Client: What chemical problem does this site pose? The target is a bacterial DUF4258 domain-containing protein, and the binder is an antibody Fv.

Target: MKVTRYFEATRQRPDRSAIQDEWIQRVVRHPTAEVVQSDGRIRRWAPIVEAEGRYLRVVLLDDGETVHNAFFDRGFTP

Starting design: VH: QITLKESGPTLVKPTQTLTLTCTVSGFSLTRAHVHWIRQPPGKALEWLGVINYDGSKDYNAAFMSRLTITKDNSKNQVVLTMNNMDPVDTATYYCARLPGIYPDGVYWGQGTLVTVSS VL: DIQMTQSPSSLSASVGDRVTITCKASQDVDGDLAWYQQKPGKAPKLLIYDASTRATGVPDRFSGSGYGTDFTFTISSLQPEDIATYFCQQYLGDAYTFGQGTKLEIK

Here is the predicted structure of the unmutated complex.
């Protein structure tokens, strides 16, 4: 899994450290929603069964591969 | 055309319960979240809470002990109830749709001023 | 809750000036950040959402930038009708929260 230095630093936060790489890769491969930001970065969402069905947002660089951010997104409306 | 409009009393006595109704038009309450926000005169906006499309709710922790938000999807109404009003609760109260992941529009009601005094 | 801190709290500028307002989040909000204009007696009006996207009908002198925790709002050439209070607002956290506002006046 390719990641940015921002992602590496951010995942050490207590609220981010429980998010598994497997879940992130699952969202990247099988998103239920996708939005392209104005700066070209890509937002993808999918529910995580192991986390009580909460929606995980994964932010990718414009290459569609490199993970920049990942967190649970209560505001997402399926 | 999407609209939200707040209605209810404009004067409430201390210790009384405030009930405000937000009537919506142009969209379904089953497809949008509706927020309540207030603004004391000359002060910052304070987010009170939200009722989500699915009926789940989130409240600002500072208000959650005396705040209830409910809705009736068929009547297009969202209701704010706030117990034990105090003069510091004097504010303009708004219902609104706020930004989200699918930005299909941000809409605010015109607001209603509620004065809490003896 | 995610706290939003605006700077400055008030500001005076001349017509034609470039105006910059900043907003700092206590936690990462990704790009989930809006800027509003509020005139006395009116509800807030959305100017910018998703940190940098201009809402429909908003003049191009208004812009936003930033990501994560540090955000900037700019008016490239101040006009007389831009006298207002400006707020940032995050919409990532469990509670949505607003900055305390920046009152903008013309000299």
């Amino acid at each position: 899994m390719k990641v940015t230095r921002y992602f590496e630093a951010t995942r050490q936060r207590p609220d981010r450290s429980a998010i598994q790489d497997e879940w992130i890769q699952r969202v990247v491969r099988h998103p239920t929603a996708e939005v392209v930001q104005s700066d070209g970065r890509i937002r993808r969402w999918a529910p995580i069964v192991e986390a009580e069905g909460r929606y995980l947002r994964v932010v990718l660089l414009d290459d569609g591969e490199t993970v920049h951010n990942a967190f649970f997104d209560r505001g997402f409306t399926p | 055309q999407i609209t939200l409009k707040e209605s209810g009393p404009t004067l409430v006595k201390p210790t009384q319960t405030l009930t405000l109704t937000c009537t919506v038009s142009g969209f379904s309450l089953t497809r949008a979240h509706v927020h309540w926000i207030r603004q004391p005169p000359g002060k910052a906006l304070e987010w009170l809470g939200v009722i989500n499309y699915d009926g789940s709710k989130d409240y600002n922790a500072a208000f959650m002990s005396r705040l209830t938000i409910t809705k009736d999807n068929s009547k297009n109404q969202v209701v704010l109830t706030m117990n034990n009003m105090d003069p510091v609760d004097t504010a303009t109260y708004y219902c609104a749709r706020l930004p989200g992941i699918y930005p299909d529009g941000v809409y605010w009601g015109q607001g209603t001023l509620v004065t809490v005094s003896s | 809750d995610i706290q939003m801190t605006q700077s400055p709290s008030s500001l005076s500028a001349s017509v034609g000036d470039r105006v910059t307002i900043t907003c700092k989040a206590s936690q990462d909000v990704d790009g989930d950040l809006a800027w509003y204009q509020q005139k006395p007696g009116k509800a807030p009006k959305l100017l910018i959402y998703d940190a940098s996207t201009r809402a429909t009908g908003v003049p191009d002198r208004f812009s936003g930038s930033g990501y994560g925790t540090d955000f900037t709002f700019t008016i490239s050439s101040l006009q007389p009708e831009d006298i207002a209070t400006y707020f940032c607002q995050q919409y990532l956290g469990d509670a949505y929260t607003f900055g305390q506002g920046t009152k903008l006046e013309i000299k």

Consultant: The site mixes positively charged arginines with aromatic rings and polar groups, so a binder has to cover greasy surface while compensating the charges it screens from water. Every structure and binding effect we discuss is predicted by computation, not measured. Binder residues carry HC or LC, for heavy or light chain, and all others are the target's. Numbering runs sequentially along each chain, without an antibody scheme.

Client: If we put tyrosine in place of LC Leu92, do we lose affinity?

Consultant: Yes, predicted affinity falls. The leucine rests against target Phe71, whereas the tyrosine variant has no reliable binding geometry. A larger, more polar ring may fit poorly there. The starting design remains the running best.

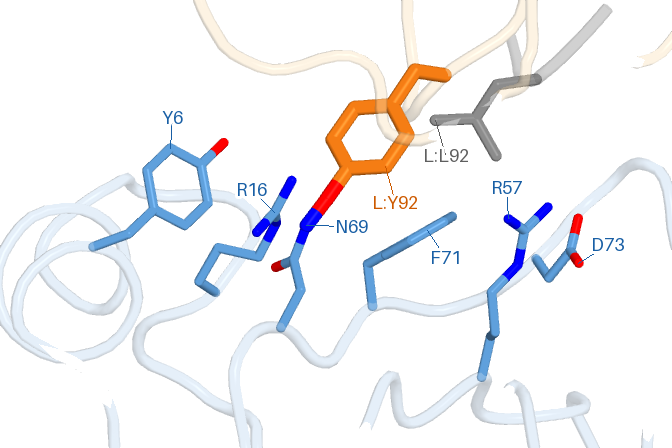
Tyrosine in place of LC Leu92 near target Arg57 and Phe71, with the old side chain gray, the new one orange and target residues blue. Only one of the repeated predictions is pictured each time, with dashes for its possible hydrogen bonds; the text goes by what most predictions agree on, which may be fewer bonds.

Client: With serine in place of LC Asp28, does the binder become less sticky?

Consultant: Yes, far less sticky in the prediction. This CDR-L1 aspartate forms a salt bridge with target Arg16, hydrogen-bonds to Tyr6 and Asn69, and lies against Tyr6. The variant cannot be placed with confidence, but short, neutral serine probably cannot sustain that network.

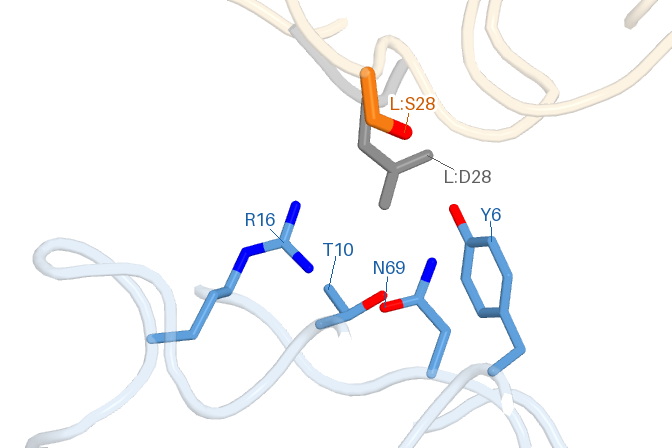
Serine in place of LC Asp28, laid onto the earlier design's pose beside target Tyr6, Arg16 and Asn69.

Client: I only have budget for variants that improve binding. Does glutamate in place of LC Asp32 qualify?

Consultant: It doesn't; computed binding goes down. The aspartate bridges target Arg43 and Arg57, though it sits near the like charge of Asp73. Glutamate keeps the charge, so its extra length is the likely problem, but the variant's pose is too uncertain to confirm that.

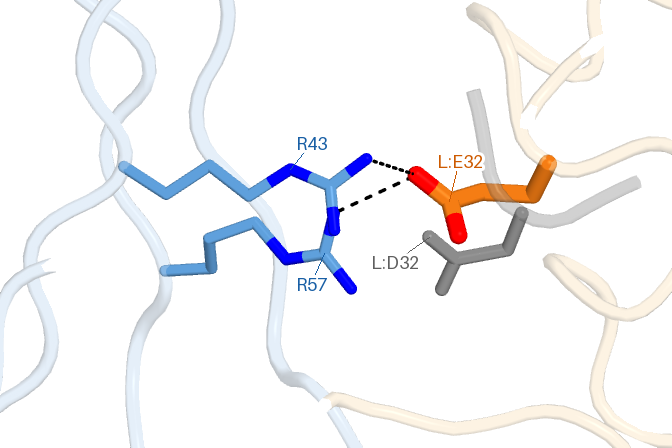
Glutamate in place of LC Asp32, with target Arg43 and Arg57.

Client: Does glutamate in place of LC Asp94 cost us affinity?

Consultant: No, predicted affinity is about the same. The salt bridge to target Arg74 goes, while the binder's backbone hydrogen bond to it stays, suggesting that this bridge adds little. Without a gain, the substitution is not carried forward.

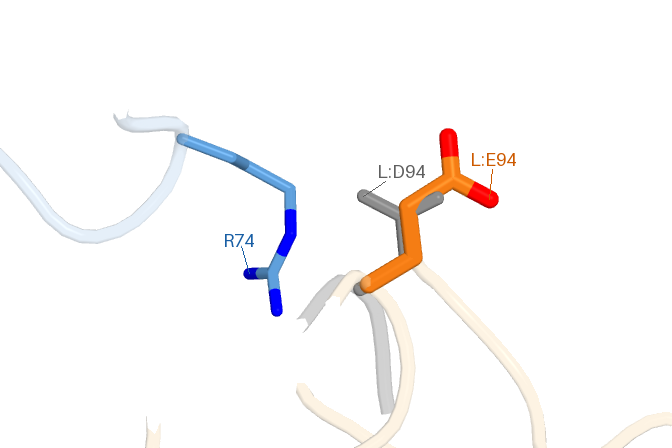
Glutamate in place of LC Asp94, with target Arg74.

Client: Is the binder less sticky with tyrosine in place of LC Gln27?

Consultant: No, it is modelled as about equally sticky. Glutamine only grazes target Arg13 and Asp15; tyrosine hydrogen-bonds to both and leans on Arg13. The added contacts bring no clear benefit, so glutamine stays.

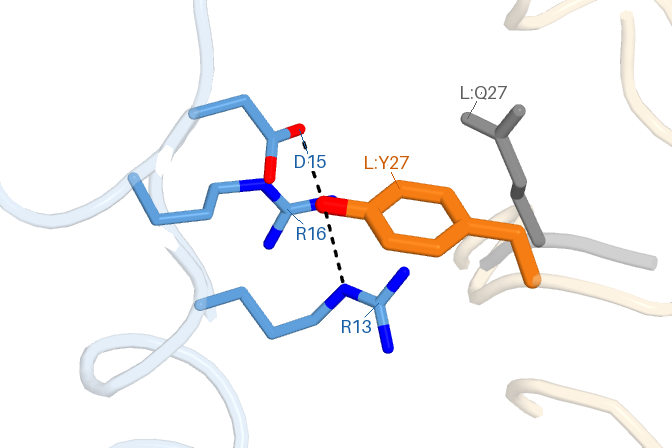
Tyrosine in place of LC Gln27, with target Arg13, Asp15 and Arg16.

Client: Does serine in place of LC Asp50 earn a share of my budget?

Consultant: It doesn't; expected binding is flat. Serine gives up a salt bridge to target Arg43 and hardly reaches it. LC Asp32 also pairs with that arginine, which may cushion the loss. We keep the aspartate.

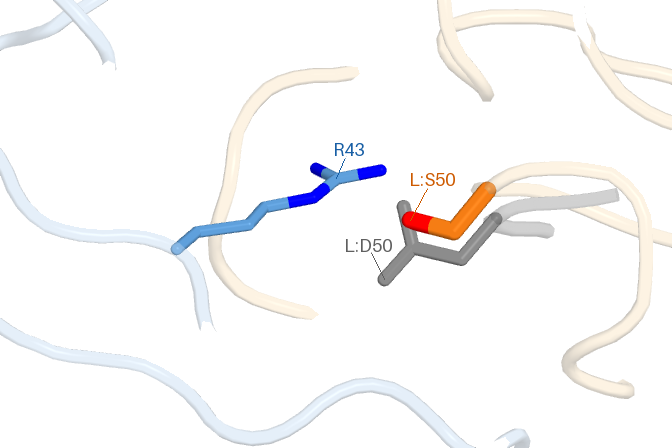
Serine in place of LC Asp50, with target Arg43.

Client: If we put tyrosine in place of LC Asp28, do we lose affinity?

Consultant: Yes, predicted affinity falls sharply, and no dependable pose emerges. Tyrosine lacks the charge that pairs with target Arg16, and its ring may be too bulky for the space by Tyr6 and Asn69.

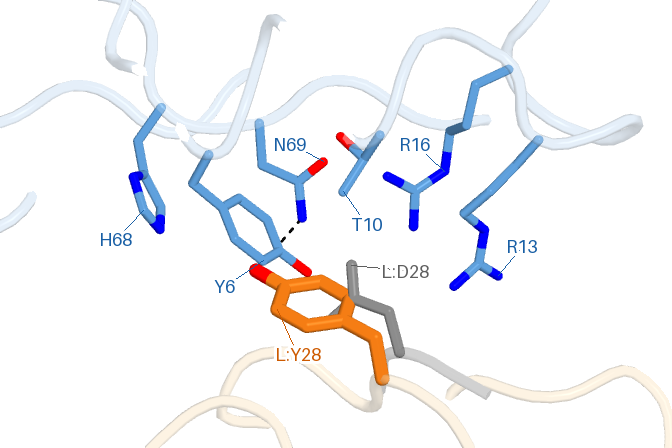
Tyrosine in place of LC Asp28, with target Tyr6, Arg16 and Asn69.

Client: And with leucine in place of LC Asp28, is the binder less sticky?

Consultant: Yes, it is computed to be less sticky, with its placement unresolved. Leucine is closer to aspartate in size and branching, but its side chain offers neither a charge for target Arg16 nor hydrogen bonds for Tyr6 and Asn69. Shape alone seems insufficient.

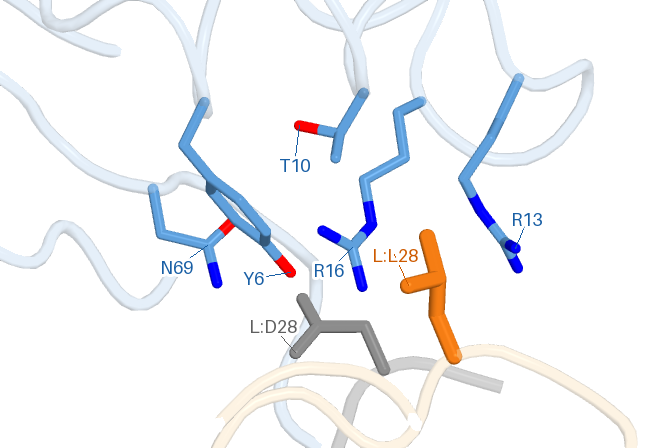
Leucine in place of LC Asp28, with target Tyr6, Thr10, Arg16 and Asn69.

Client: Does asparagine in place of HC Ile101 qualify for the budget?

Consultant: It qualifies; predicted binding goes up. In CDR-H3, isoleucine lies against target Trp45 and Phe76. Asparagine leaves Trp45 but keeps Phe76, touches Thr77 and hydrogen-bonds to its backbone. Elsewhere, LC Gln27 settles against target Arg13. Giving a loop backbone a polar partner plausibly explains the gain, and this variant becomes the running best.

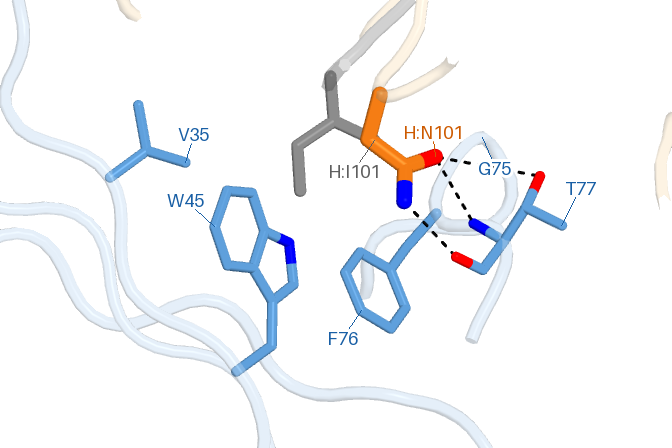
Asparagine in place of HC Ile101, with target Trp45, Phe76 and Thr77.

Client: Building on that, does aspartate in place of HC Ser56 lose us affinity?

Consultant: No, modelled affinity is kept. Neither residue makes a lasting contact with the target in this round, so the added charge has no evident partner. Serine stays.

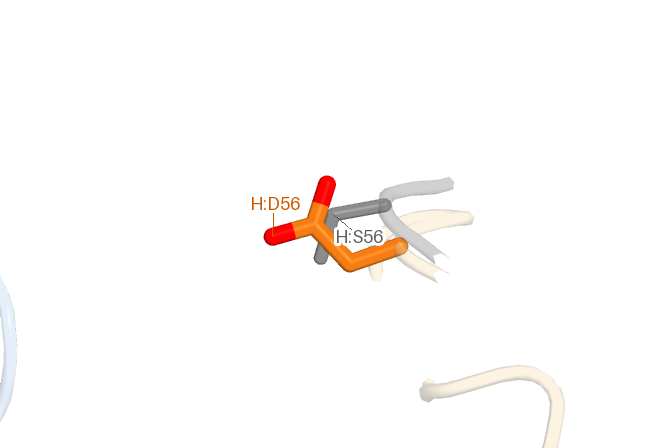
Aspartate in place of HC Ser56, with no target residue close enough to be drawn.

Client: With asparagine in place of HC Arg31, does the binder become less sticky?

Consultant: No, about equally sticky, by prediction. Both residues merely brush target Thr77, and removing a positive charge at this fringe seems to matter little. The running best is unchanged.

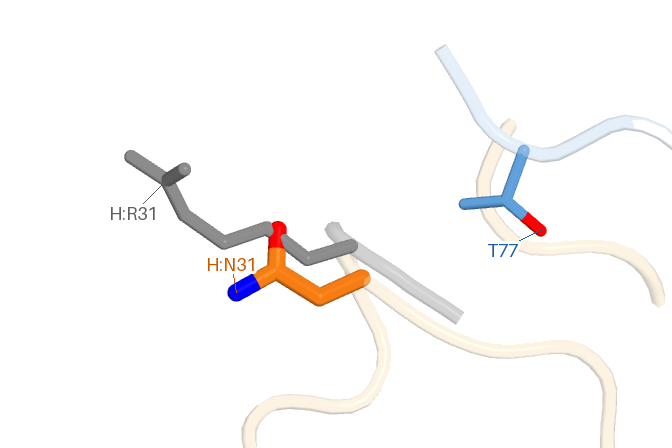
Asparagine in place of HC Arg31, with target Thr77.

Client: Is isoleucine in place of LC Asp30 worth funding?

Consultant: It isn't; computed binding drops steeply. The aspartate pairs with target Arg57, hydrogen-bonds to Asn69 and sits against Phe71, all on strands. The variant has no trustworthy pose, but a hydrocarbon side chain could at best replace the contact with the ring.

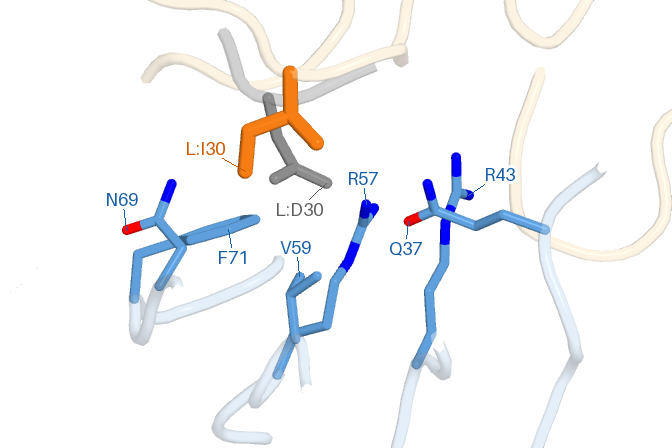
Isoleucine in place of LC Asp30, with target Arg57, Asn69 and Phe71.

Client: If we put aspartate in place of HC His33, do we lose affinity?

Consultant: Yes, the predicted loss is large. Histidine hydrogen-bonds to target Thr77 and to the backbone of Arg74 and Gly75, and rests on Gly75. Where the variant sits is uncertain. A carboxylate cannot donate hydrogen bonds as histidine can, which may be why an acid suits this spot poorly despite the nearby arginine.

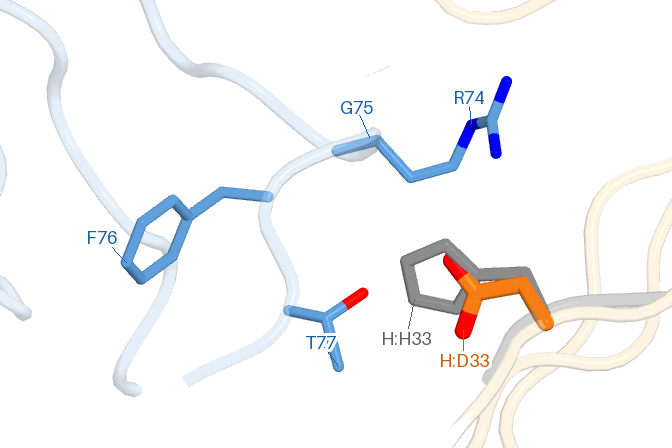
Aspartate in place of HC His33, laid onto the earlier design's pose beside target Arg74, Gly75 and Thr77.

Client: Does valine in place of LC Asp28 make the binder less sticky?

Consultant: Yes, much less sticky as modelled. Valine touches target Thr10 and Arg13 instead of bonding to Tyr6, Arg16 and Asn69. LC Asp30 also loses target Arg57 and Phe71, and LC Gln27 no longer rests on target Arg13. New contacts, including LC Asp30 with target Tyr6 and HC Tyr102 with target Val35, do not compensate. Serine, tyrosine, leucine and valine all lack the carboxylate, the likely common cause.

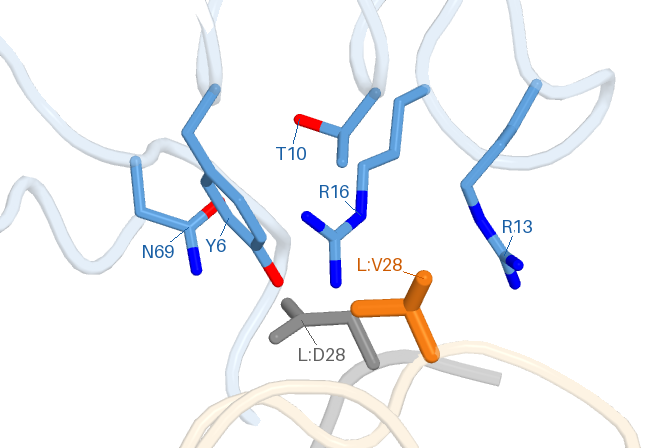
Valine in place of LC Asp28, with target Tyr6, Thr10, Arg13 and Arg16.

Client: Does tyrosine in place of HC Asn52 qualify for my budget?

Consultant: It qualifies; expected binding rises. Asparagine scarcely reaches target Arg74, while tyrosine lies against it. An aromatic ring offers a broad surface to arginine's long chain and flat charged group. That apparently outweighs the loss of Arg74's packing with HC Asp58 and LC Tyr96, and of its hydrogen bond to the LC Asp94 backbone. The tyrosine joins HC Asn101 in the running best.

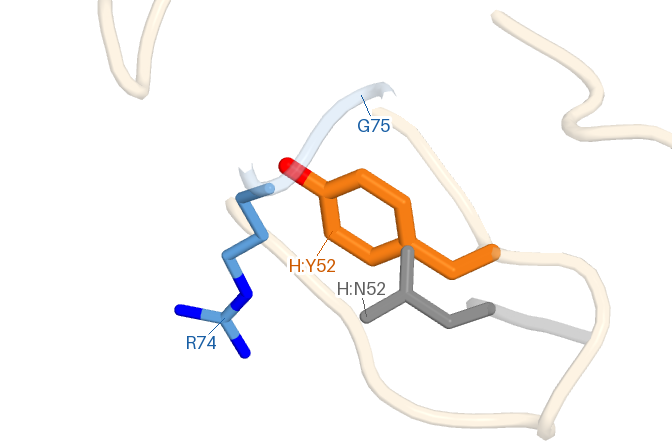
Tyrosine in place of HC Asn52, with target Arg74 and Gly75.

Client: If we put aspartate in place of LC Gly31, do we lose affinity?

Consultant: No, we are predicted to gain it. Glycine has only a faint contact with target Arg43. Aspartate forms salt bridges with Arg41 and Arg43 and hydrogen-bonds to Gln37, which seems to outweigh the nearby negative charge of Asp39. Meanwhile, target Arg74 switches its salt bridge from HC Asp58 to HC Asp54, and LC Ser52 loses its hydrogen bond to target Ser38. This substitution is carried forward too.

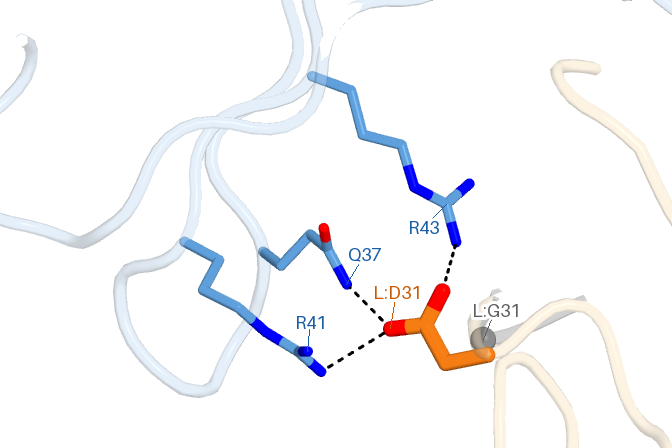
Aspartate in place of LC Gly31, with target Gln37, Arg41 and Arg43.

Client: With proline in place of HC Asn101, is the binder less sticky?

Consultant: Yes, less sticky in the prediction. Proline nestles against target Trp45, Asp73, Gly75 and Phe76, and its backbone hydrogen-bonds to Arg43. HC Tyr102 also gains contact with target Val35 and Phe76. However, the hydrogen bond to the Thr77 backbone is gone. Isoleucine lacks it too, suggesting that it matters more here than extra packing. Asparagine stays.

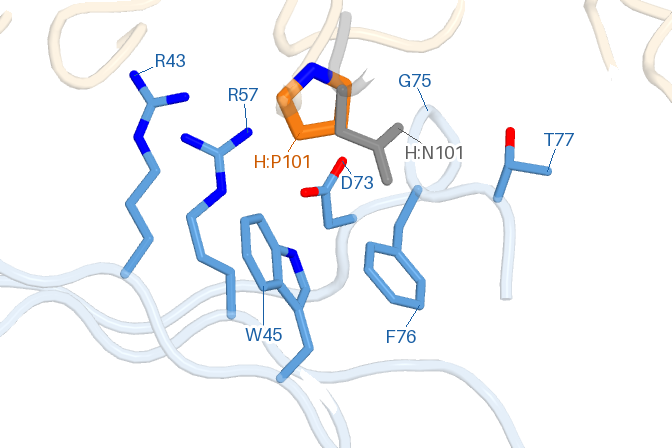
Proline in place of HC Asn101, with target Arg43, Trp45, Phe76 and Thr77.

Client: Does glutamate in place of LC Asp30 make the budget?

Consultant: It doesn't; computed binding goes down a long way. Glutamate still contacts target Asn69 and Phe71 but loses the salt bridge to Arg57. Other contacts shift: HC Tyr53 comes off target Thr77, LC Gln27 loses its hydrogen bond to target Arg13, and target Arg74 returns from HC Asp54 to HC Asp58. Taken with the isoleucine round, this suggests that the position needs both aspartate's charge and its short reach.

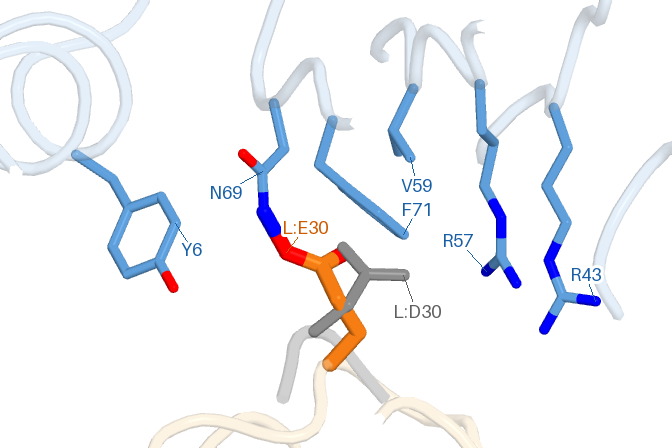
Glutamate in place of LC Asp30, with target Arg57, Asn69 and Phe71.

Client: Which design is best overall?

Consultant: The one with asparagine in place of HC Ile101, tyrosine in place of HC Asn52 and aspartate in place of LC Gly31. It is predicted to bind far better than the start, with a confidently modelled interface.

Final design: VH: QITLKESGPTLVKPTQTLTLTCTVSGFSLTRAHVHWIRQPPGKALEWLGVIYYDGSKDYNAAFMSRLTITKDNSKNQVVLTMNNMDPVDTATYYCARLPGNYPDGVYWGQGTLVTVSS VL: DIQMTQSPSSLSASVGDRVTITCKASQDVDDDLAWYQQKPGKAPKLLIYDASTRATGVPDRFSGSGYGTDFTFTISSLQPEDIATYFCQQYLGDAYTFGQGTKLEIK

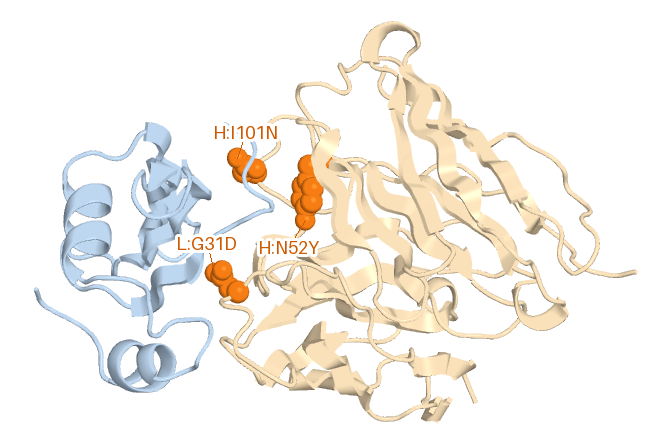
The whole final complex, with the target pale blue, the binder pale orange and the side chains that differ from the start as orange spheres.

Client: So what does this target want from a binder?

Consultant: The predictions favor short acids placed precisely along CDR-L1. LC Asp28 serves target Tyr6, Arg16 and Asn69, while LC Asp30, LC Asp31 and LC Asp32 meet the strand arginines Arg41, Arg43 and Arg57. Beside them, aliphatic LC Leu92 covers target Phe71.

Along the target loop from Arg74 to Thr77, they favor an aromatic ring, HC Tyr52, against the arginine, and side chains that can hydrogen-bond to the backbone, HC His33 and HC Asn101.

They argue against removing the charge of LC Asp28 or LC Asp30, lengthening LC Asp30 or LC Asp32 to glutamate, enlarging LC Leu92 to tyrosine, or trading HC Asn101 for nonpolar packing. Negative charge appears useful only where it meets a suitable partner: aspartate is predicted to add nothing in place of HC Ser56 and to cost a great deal in place of HC His33.